# Nanobody design against the mite allergen Gly d 2.02

The target was mite group 2 allergen Gly d 2.02 from Glycyphagus domesticus.

Target sequence: GKMKFKDCGKGEVTELDITDCSGDFCVIHRGKPLTLEAKFAANQDTTKATIKVLAKVAGTPIQVPGLETDGCKFVKCPIKKGDPIDFKYTTTVPAILPKVKAEVTAELVGDHGVLACGRFGRQVE

Starting nanobody, numbered sequentially along the chain: QVQLQESGGGLVQAGGSLRVSCAASGRTSRIYMEAWFRQAPGKEREFLAAMNRDGETAYGDSVRGRFTISRDYAKNSVDLQLDGLRPEDTAVYYCAALAPAEDGDEDELDLYWGQGTQVTVSS

Modelled complex:
Amino acid sequence: GKMKFKDCGKGEVTELDITDCSGDFCVIHRGKPLTLEAKFAANQDTTKATIKVLAKVAGTPIQVPGLETDGCKFVKCPIKKGDPIDFKYTTTVPAILPKVKAEVTAELVGDHGVLACGRFGRQVE
Amino acid sequence: QVQLQESGGGLVQAGGSLRVSCAASGRTSRIYMEAWFRQAPGKEREFLAAMNRDGETAYGDSVRGRFTISRDYAKNSVDLQLDGLRPEDTAVYYCAALAPAEDGDEDELDLYWGQGTQVTVSS
């Protein structure tokens, strides 16, 4: 469902939706599929779109292991500035993750910087 | 407190192999996950591999099929087998453990780092 999230870009993301989540907190289940959908207008021309999913550990953002990083598998690259993007990222929640709460930063990065960025809380089960 | 000690680093020829080991001591029962990272000069610390208590693993993209993480249950160590080494694999290799923060709530996680072991791959 629709998520409340903290912007970490320049307001590009207008909607964030995560499977079976709502509000500002998300319960996710190890080994189960999850779809994250973000809607934004592209802020740059770019040949690449790199997915970074970062969890805050002791105040330090660390990339979540085991997730696909090539965003061009989920949107058509190259991207032109101004393109409306409906970015649907489908993944299986990595079984390695500990069953704890964390703040997650999800961002998409192009040739010239951040394309989209949002932060939200999640609990792994 | 969790303490980590890396070993097994050294100088190796390109195409060669090396095994680095991470021995954990202290309050190791609270560790959710052990992991290996590396850091080359001027680069950010890069994730290589991780293993949780259930033996589930994850690997970084840069090491696809070349590095293998494993656990030595008798020594309570987590090892990384480095195969097909290339000069670009030259870095300090760090062991890390993810566990609840010692002074924090159960929901706060902390990373405990070893001192690192140097791996140098010559052409």

All structures and binding outcomes here are predictions, and none was checked by experiment.

## E106K

With E106K in CDR3, predicted affinity rose above that of the starting design, and the mutation was kept. The starting nanobody could not be placed reliably on the target, whereas this design settled into a defined position, with K106 just grazing target V100. So slight a contact hardly explained the gain; reducing the charge of a very acidic loop may have helped indirectly.

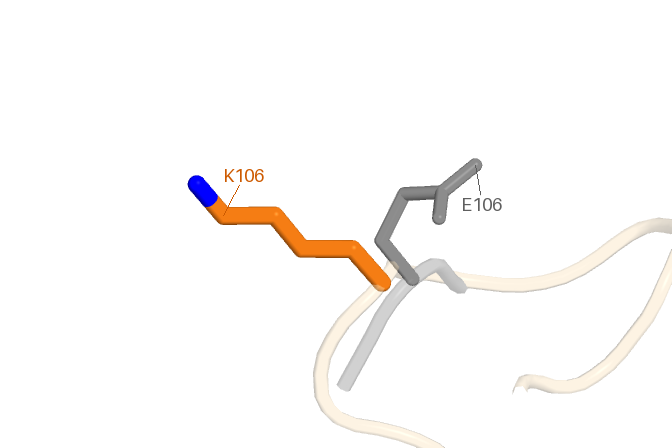
E106K, with the old side chain gray and the new one orange; target residues, blue in close-ups, are too distant to be drawn here. The close-ups each come from a single predicted structure, whose polar contacts are dashed; the text goes by what most predictions agree on, which may be fewer bonds.

## D107I

Set against the best design so far, D107I was predicted to bind less well. The CDR3 aspartate had lightly touched target V100 and K101, and with isoleucine the complex lost its reliable arrangement. A small acidic residue may have suited the neighboring lysine better than a branched hydrocarbon did.

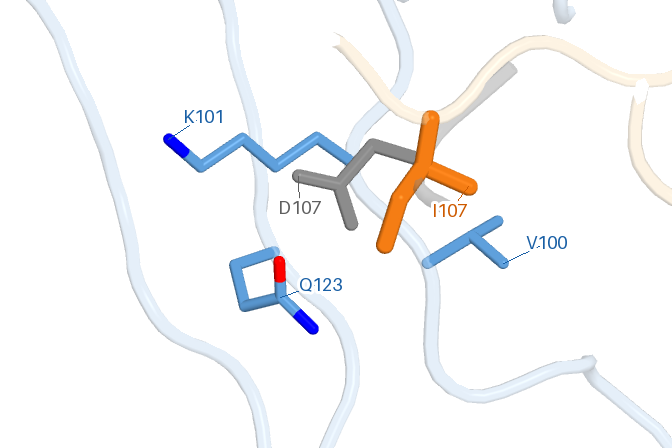
D107I beside target V100, K101 and Q123.

## D107W

The next mutation was D107W, and the computed outcome was a decline in binding. Tryptophan lay against target K101, A102, E103 and G121, reaching more surface than aspartate had, but binder D61 lost its hydrogen bond to target T69. Accommodating the large ring may have shifted the nanobody at the expense of that framework contact.

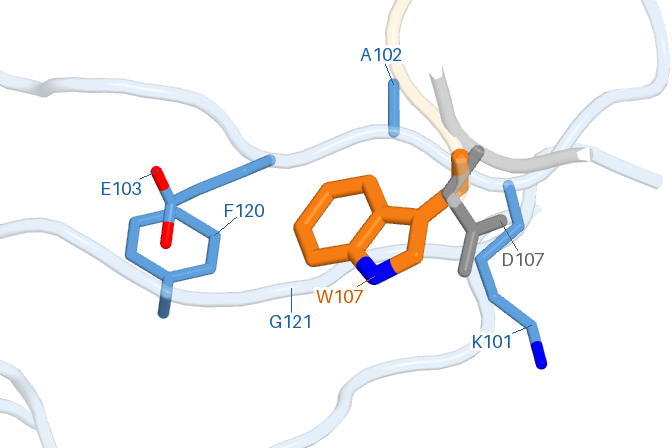
D107W with target K101, A102, E103, F120 and G121, the old binder laid onto the new pose.

## L109A

The model suggested that L109A left affinity about where it was, so leucine stayed. This CDR3 leucine had rested against target V57 and V100, while alanine only brushed those residues and target A58.

Elsewhere, binder M33 gained contact with target P98, and binder D107 gained a backbone hydrogen bond to target K101 and contact with target Q123. Binder N52 lost its hydrogen bond to the backbone of target I96. These gains and losses may have cancelled out.

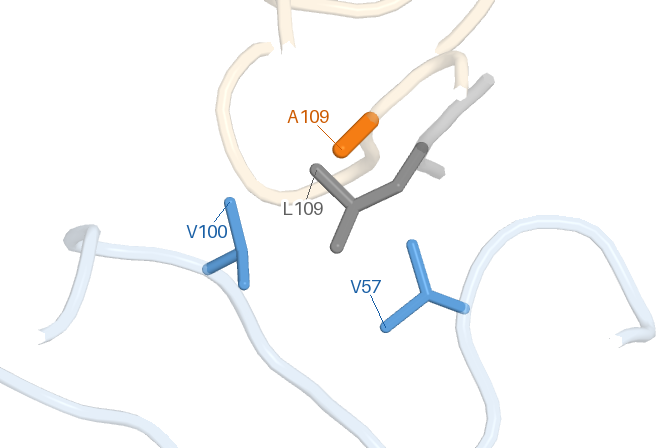
L109A beside target V57 and V100.

## T57E

The T57E design's predicted affinity was essentially maintained, and the mutation was not kept. Threonine and glutamate both made only glancing contact with target I96, suggesting that this CDR2 position was exposed enough to accept a charge without benefiting from it.

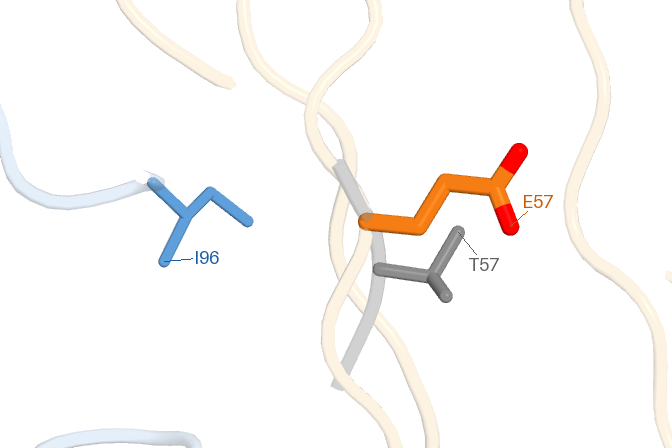
T57E beside target I96.

## A50R

With A50R, predicted affinity sank far below that of the best design so far. The CDR2 alanine had been just within reach of target I96, and the arginine design had no dependable binding position. There was probably too little room for a long, charged side chain beside this hydrophobic residue.

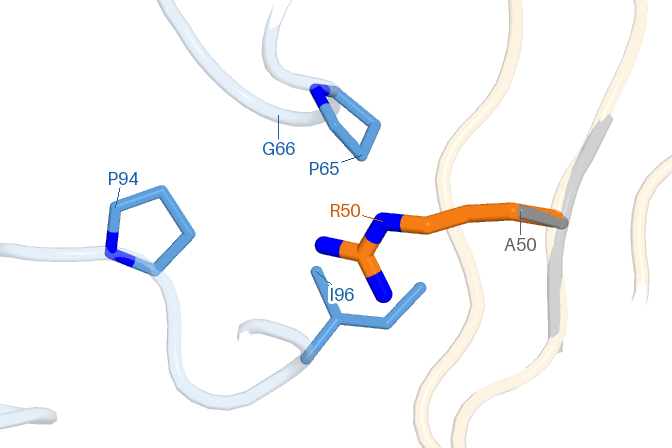
A50R laid onto the earlier design's pose, with target P65, G66, P94 and I96.

## E56R

Compared with the best design so far, E56R showed far inferior modelled binding. The CDR2 glutamate had lain against target A95 and I96, and no convincing complex emerged after its replacement. No salt bridge accounted for the preference, so either the added length or the reversed charge could have been responsible.

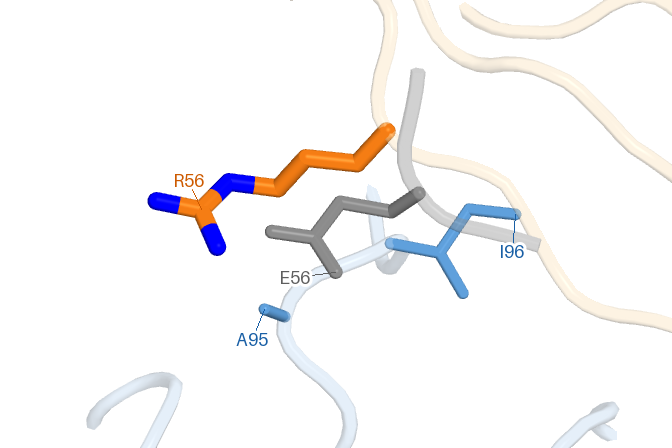
E56R beside target A95 and I96.

## Y32F

Y32F was introduced into CDR1, and predicted binding declined. Phenylalanine preserved tyrosine's contact with target P98 and added one with target V100, so the contacts did not explain the loss.

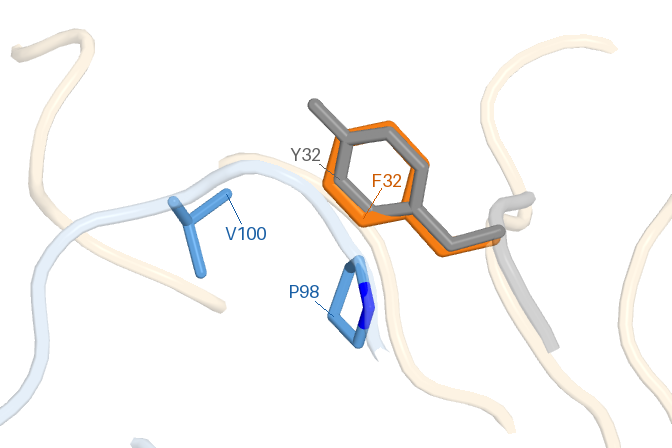
Y32F beside target P98 and V100.

## Y32I

According to the model, Y32I left affinity roughly unchanged, and tyrosine was retained. Isoleucine only skimmed target P98, against which the aromatic ring had rested. Because isoleucine also lacks a hydroxyl, losing that group could not by itself explain the phenylalanine result.

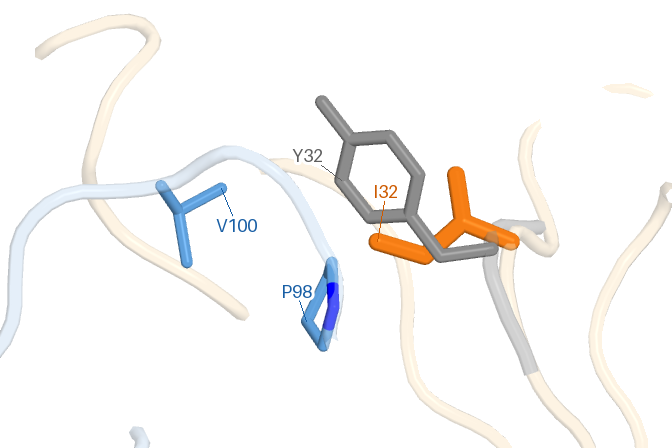
Y32I beside target P98 and V100.

## N52K

The N52K design's predicted affinity decreased sharply. The CDR2 asparagine had both nestled against target I96 and hydrogen-bonded to its backbone, and with lysine the nanobody could no longer be placed reliably. A short amide probably met that backbone at a distance and angle that the longer, charged lysine could not match.

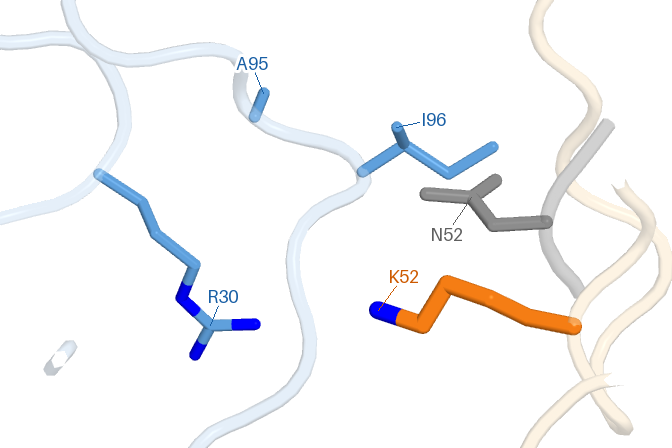
N52K beside target R30, A95 and I96.

## L98F

L98F lifted predicted affinity above that of the best design so far and was carried forward with E106K. The CDR3 leucine had made marginal contact with target V57 and P98, whereas phenylalanine sat against target V57 and I62. Binder L111 also gained contact with target V57, and binder D107 formed a backbone-to-backbone hydrogen bond with target K101. The larger ring plausibly filled out a hydrophobic patch and helped seat the rest of the loop.

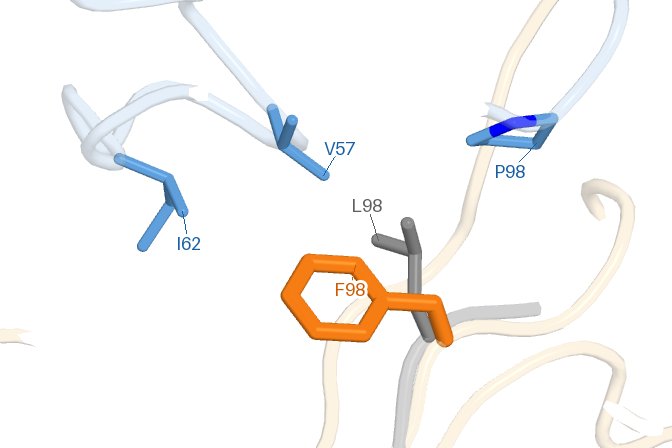
L98F beside target V57, I62 and P98.

## G104D

Set against the best design so far, G104D was indistinguishable in predicted binding and was not adopted. Neither residue made lasting contact with the target. This part of CDR3 apparently tolerated both another negative charge and the loss of glycine's flexibility.

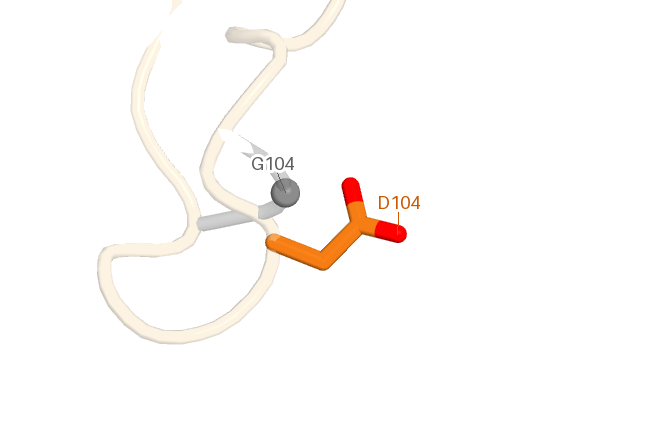
G104D, the old binder laid onto the new pose, with no target residue near enough to draw.

## D107I again

D107I was now made in the design carrying E106K and L98F, and the computed outcome was a steep decline in binding. Aspartate had rested against target K101 and shared a backbone hydrogen bond with it. Isoleucine lost that bond and only grazed target V100 and K101. Although the bond involved main-chain atoms, a branched side chain could have disturbed it by changing the loop's preferred shape.

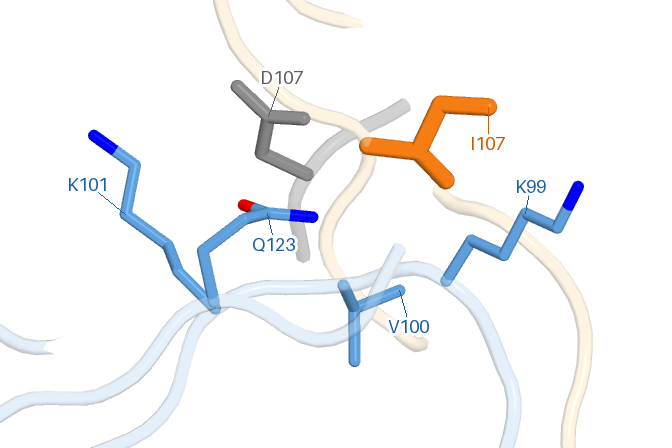
D107I beside target K99, V100, K101 and Q123.

## A101V

The model suggested that A101V in the binder left affinity higher than before, and the mutation was kept. Neither alanine nor valine touched the target consistently, so the contacts offered no explanation. Valine may have restricted CDR3 to a more favorable shape.

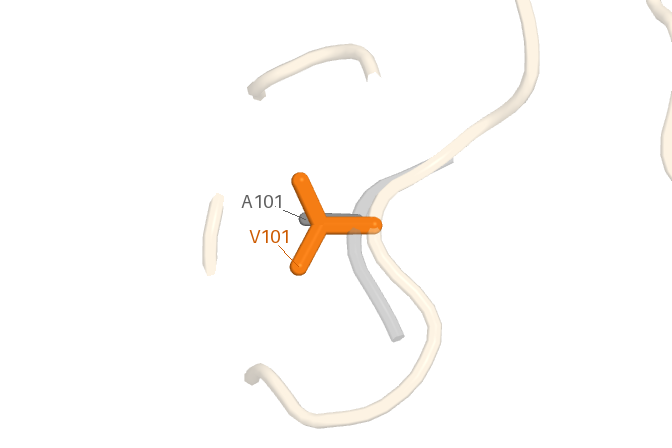
A101V, with no target residue near enough to draw.

## T57I

Predicted affinity held about steady with T57I, and threonine stayed. Isoleucine, like threonine and the earlier glutamate, merely brushed target I96. With polar, acidic and hydrophobic residues faring alike, this side chain seemed to contribute little.

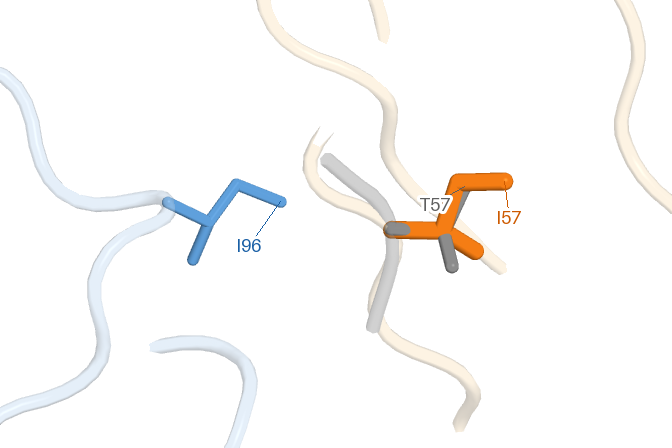
T57I beside target I96.

## D107I a third time

Added to E106K, L98F and A101V, D107I brought predicted affinity below that of the best design so far, and aspartate was retained. This time isoleucine preserved the backbone hydrogen bond to target K101, but its packing moved from that lysine to target V100. The bond alone was therefore not enough. Across all the replacements at this position, a consistent inference was that a small, negatively charged residue better suited the surroundings of target K101.

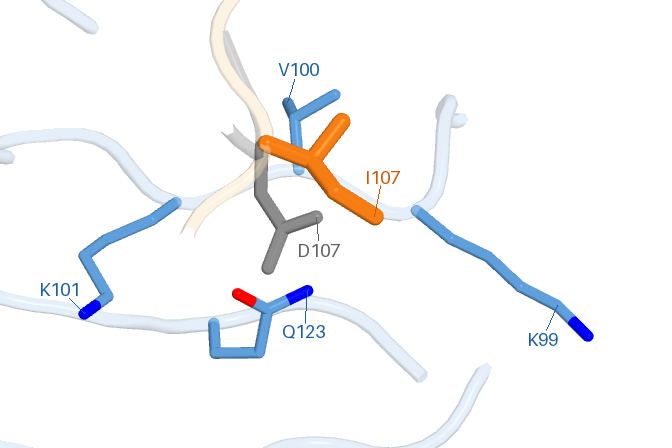
D107I with target K99, V100, K101 and Q123.

## The design with L98F, A101V and E106K

The best design overall was: QVQLQESGGGLVQAGGSLRVSCAASGRTSRIYMEAWFRQAPGKEREFLAAMNRDGETAYGDSVRGRFTISRDYAKNSVDLQLDGLRPEDTAVYYCAAFAPVEDGDKDELDLYWGQGTQVTVSS

Its three mutations all lay in CDR3. It was predicted to bind far better than the starting nanobody, although confidence in its modelled interface was only moderate.

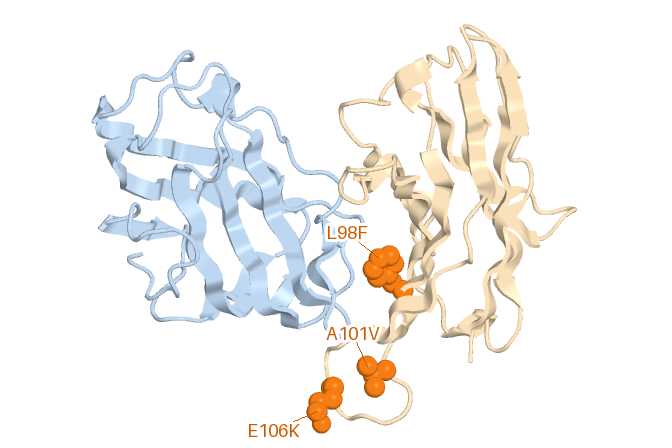
The whole final complex, with the target pale blue, the binder pale orange and the side chains from L98F, A101V and E106K as orange spheres.

## What the predictions favored

The predictions favored hydrophobic coverage of target V57, I62 and V100. Binder F98 and L111 met the first two, L109 spanned target V57, P98 and V100, and framework F37 and W113 added contacts with target I62. An aromatic ring did better than leucine at binder position 98, while position 109 tolerated alanine when tested before that change.

Around target A95 to P98, the models favored the original CDR1 and CDR2 residues. Binder N52 hydrogen-bonded to the backbone of target I96, with binder M33, E56 and A58 gathered around the same residue. In the final complex, binder Y32 hydrogen-bonded to target R30 and the backbone of target I96 and L97.

The framework also supplied a salt bridge from E44 to target K52, packing from F47 against target Q63 and P65, and a hydrogen bond from D61 to target T69, despite the like charge of target E68 nearby. These positions were not mutated.

Within CDR3, the predictions preferred aspartate at binder position 107, beside target K101, along with valine at binder 101 and lysine at binder 106, two residues with little or no direct contact. They argued against isoleucine or tryptophan at binder 107 and phenylalanine at binder 32, and strongly against long, positively charged side chains at binder positions 50, 52 and 56, next to target I96.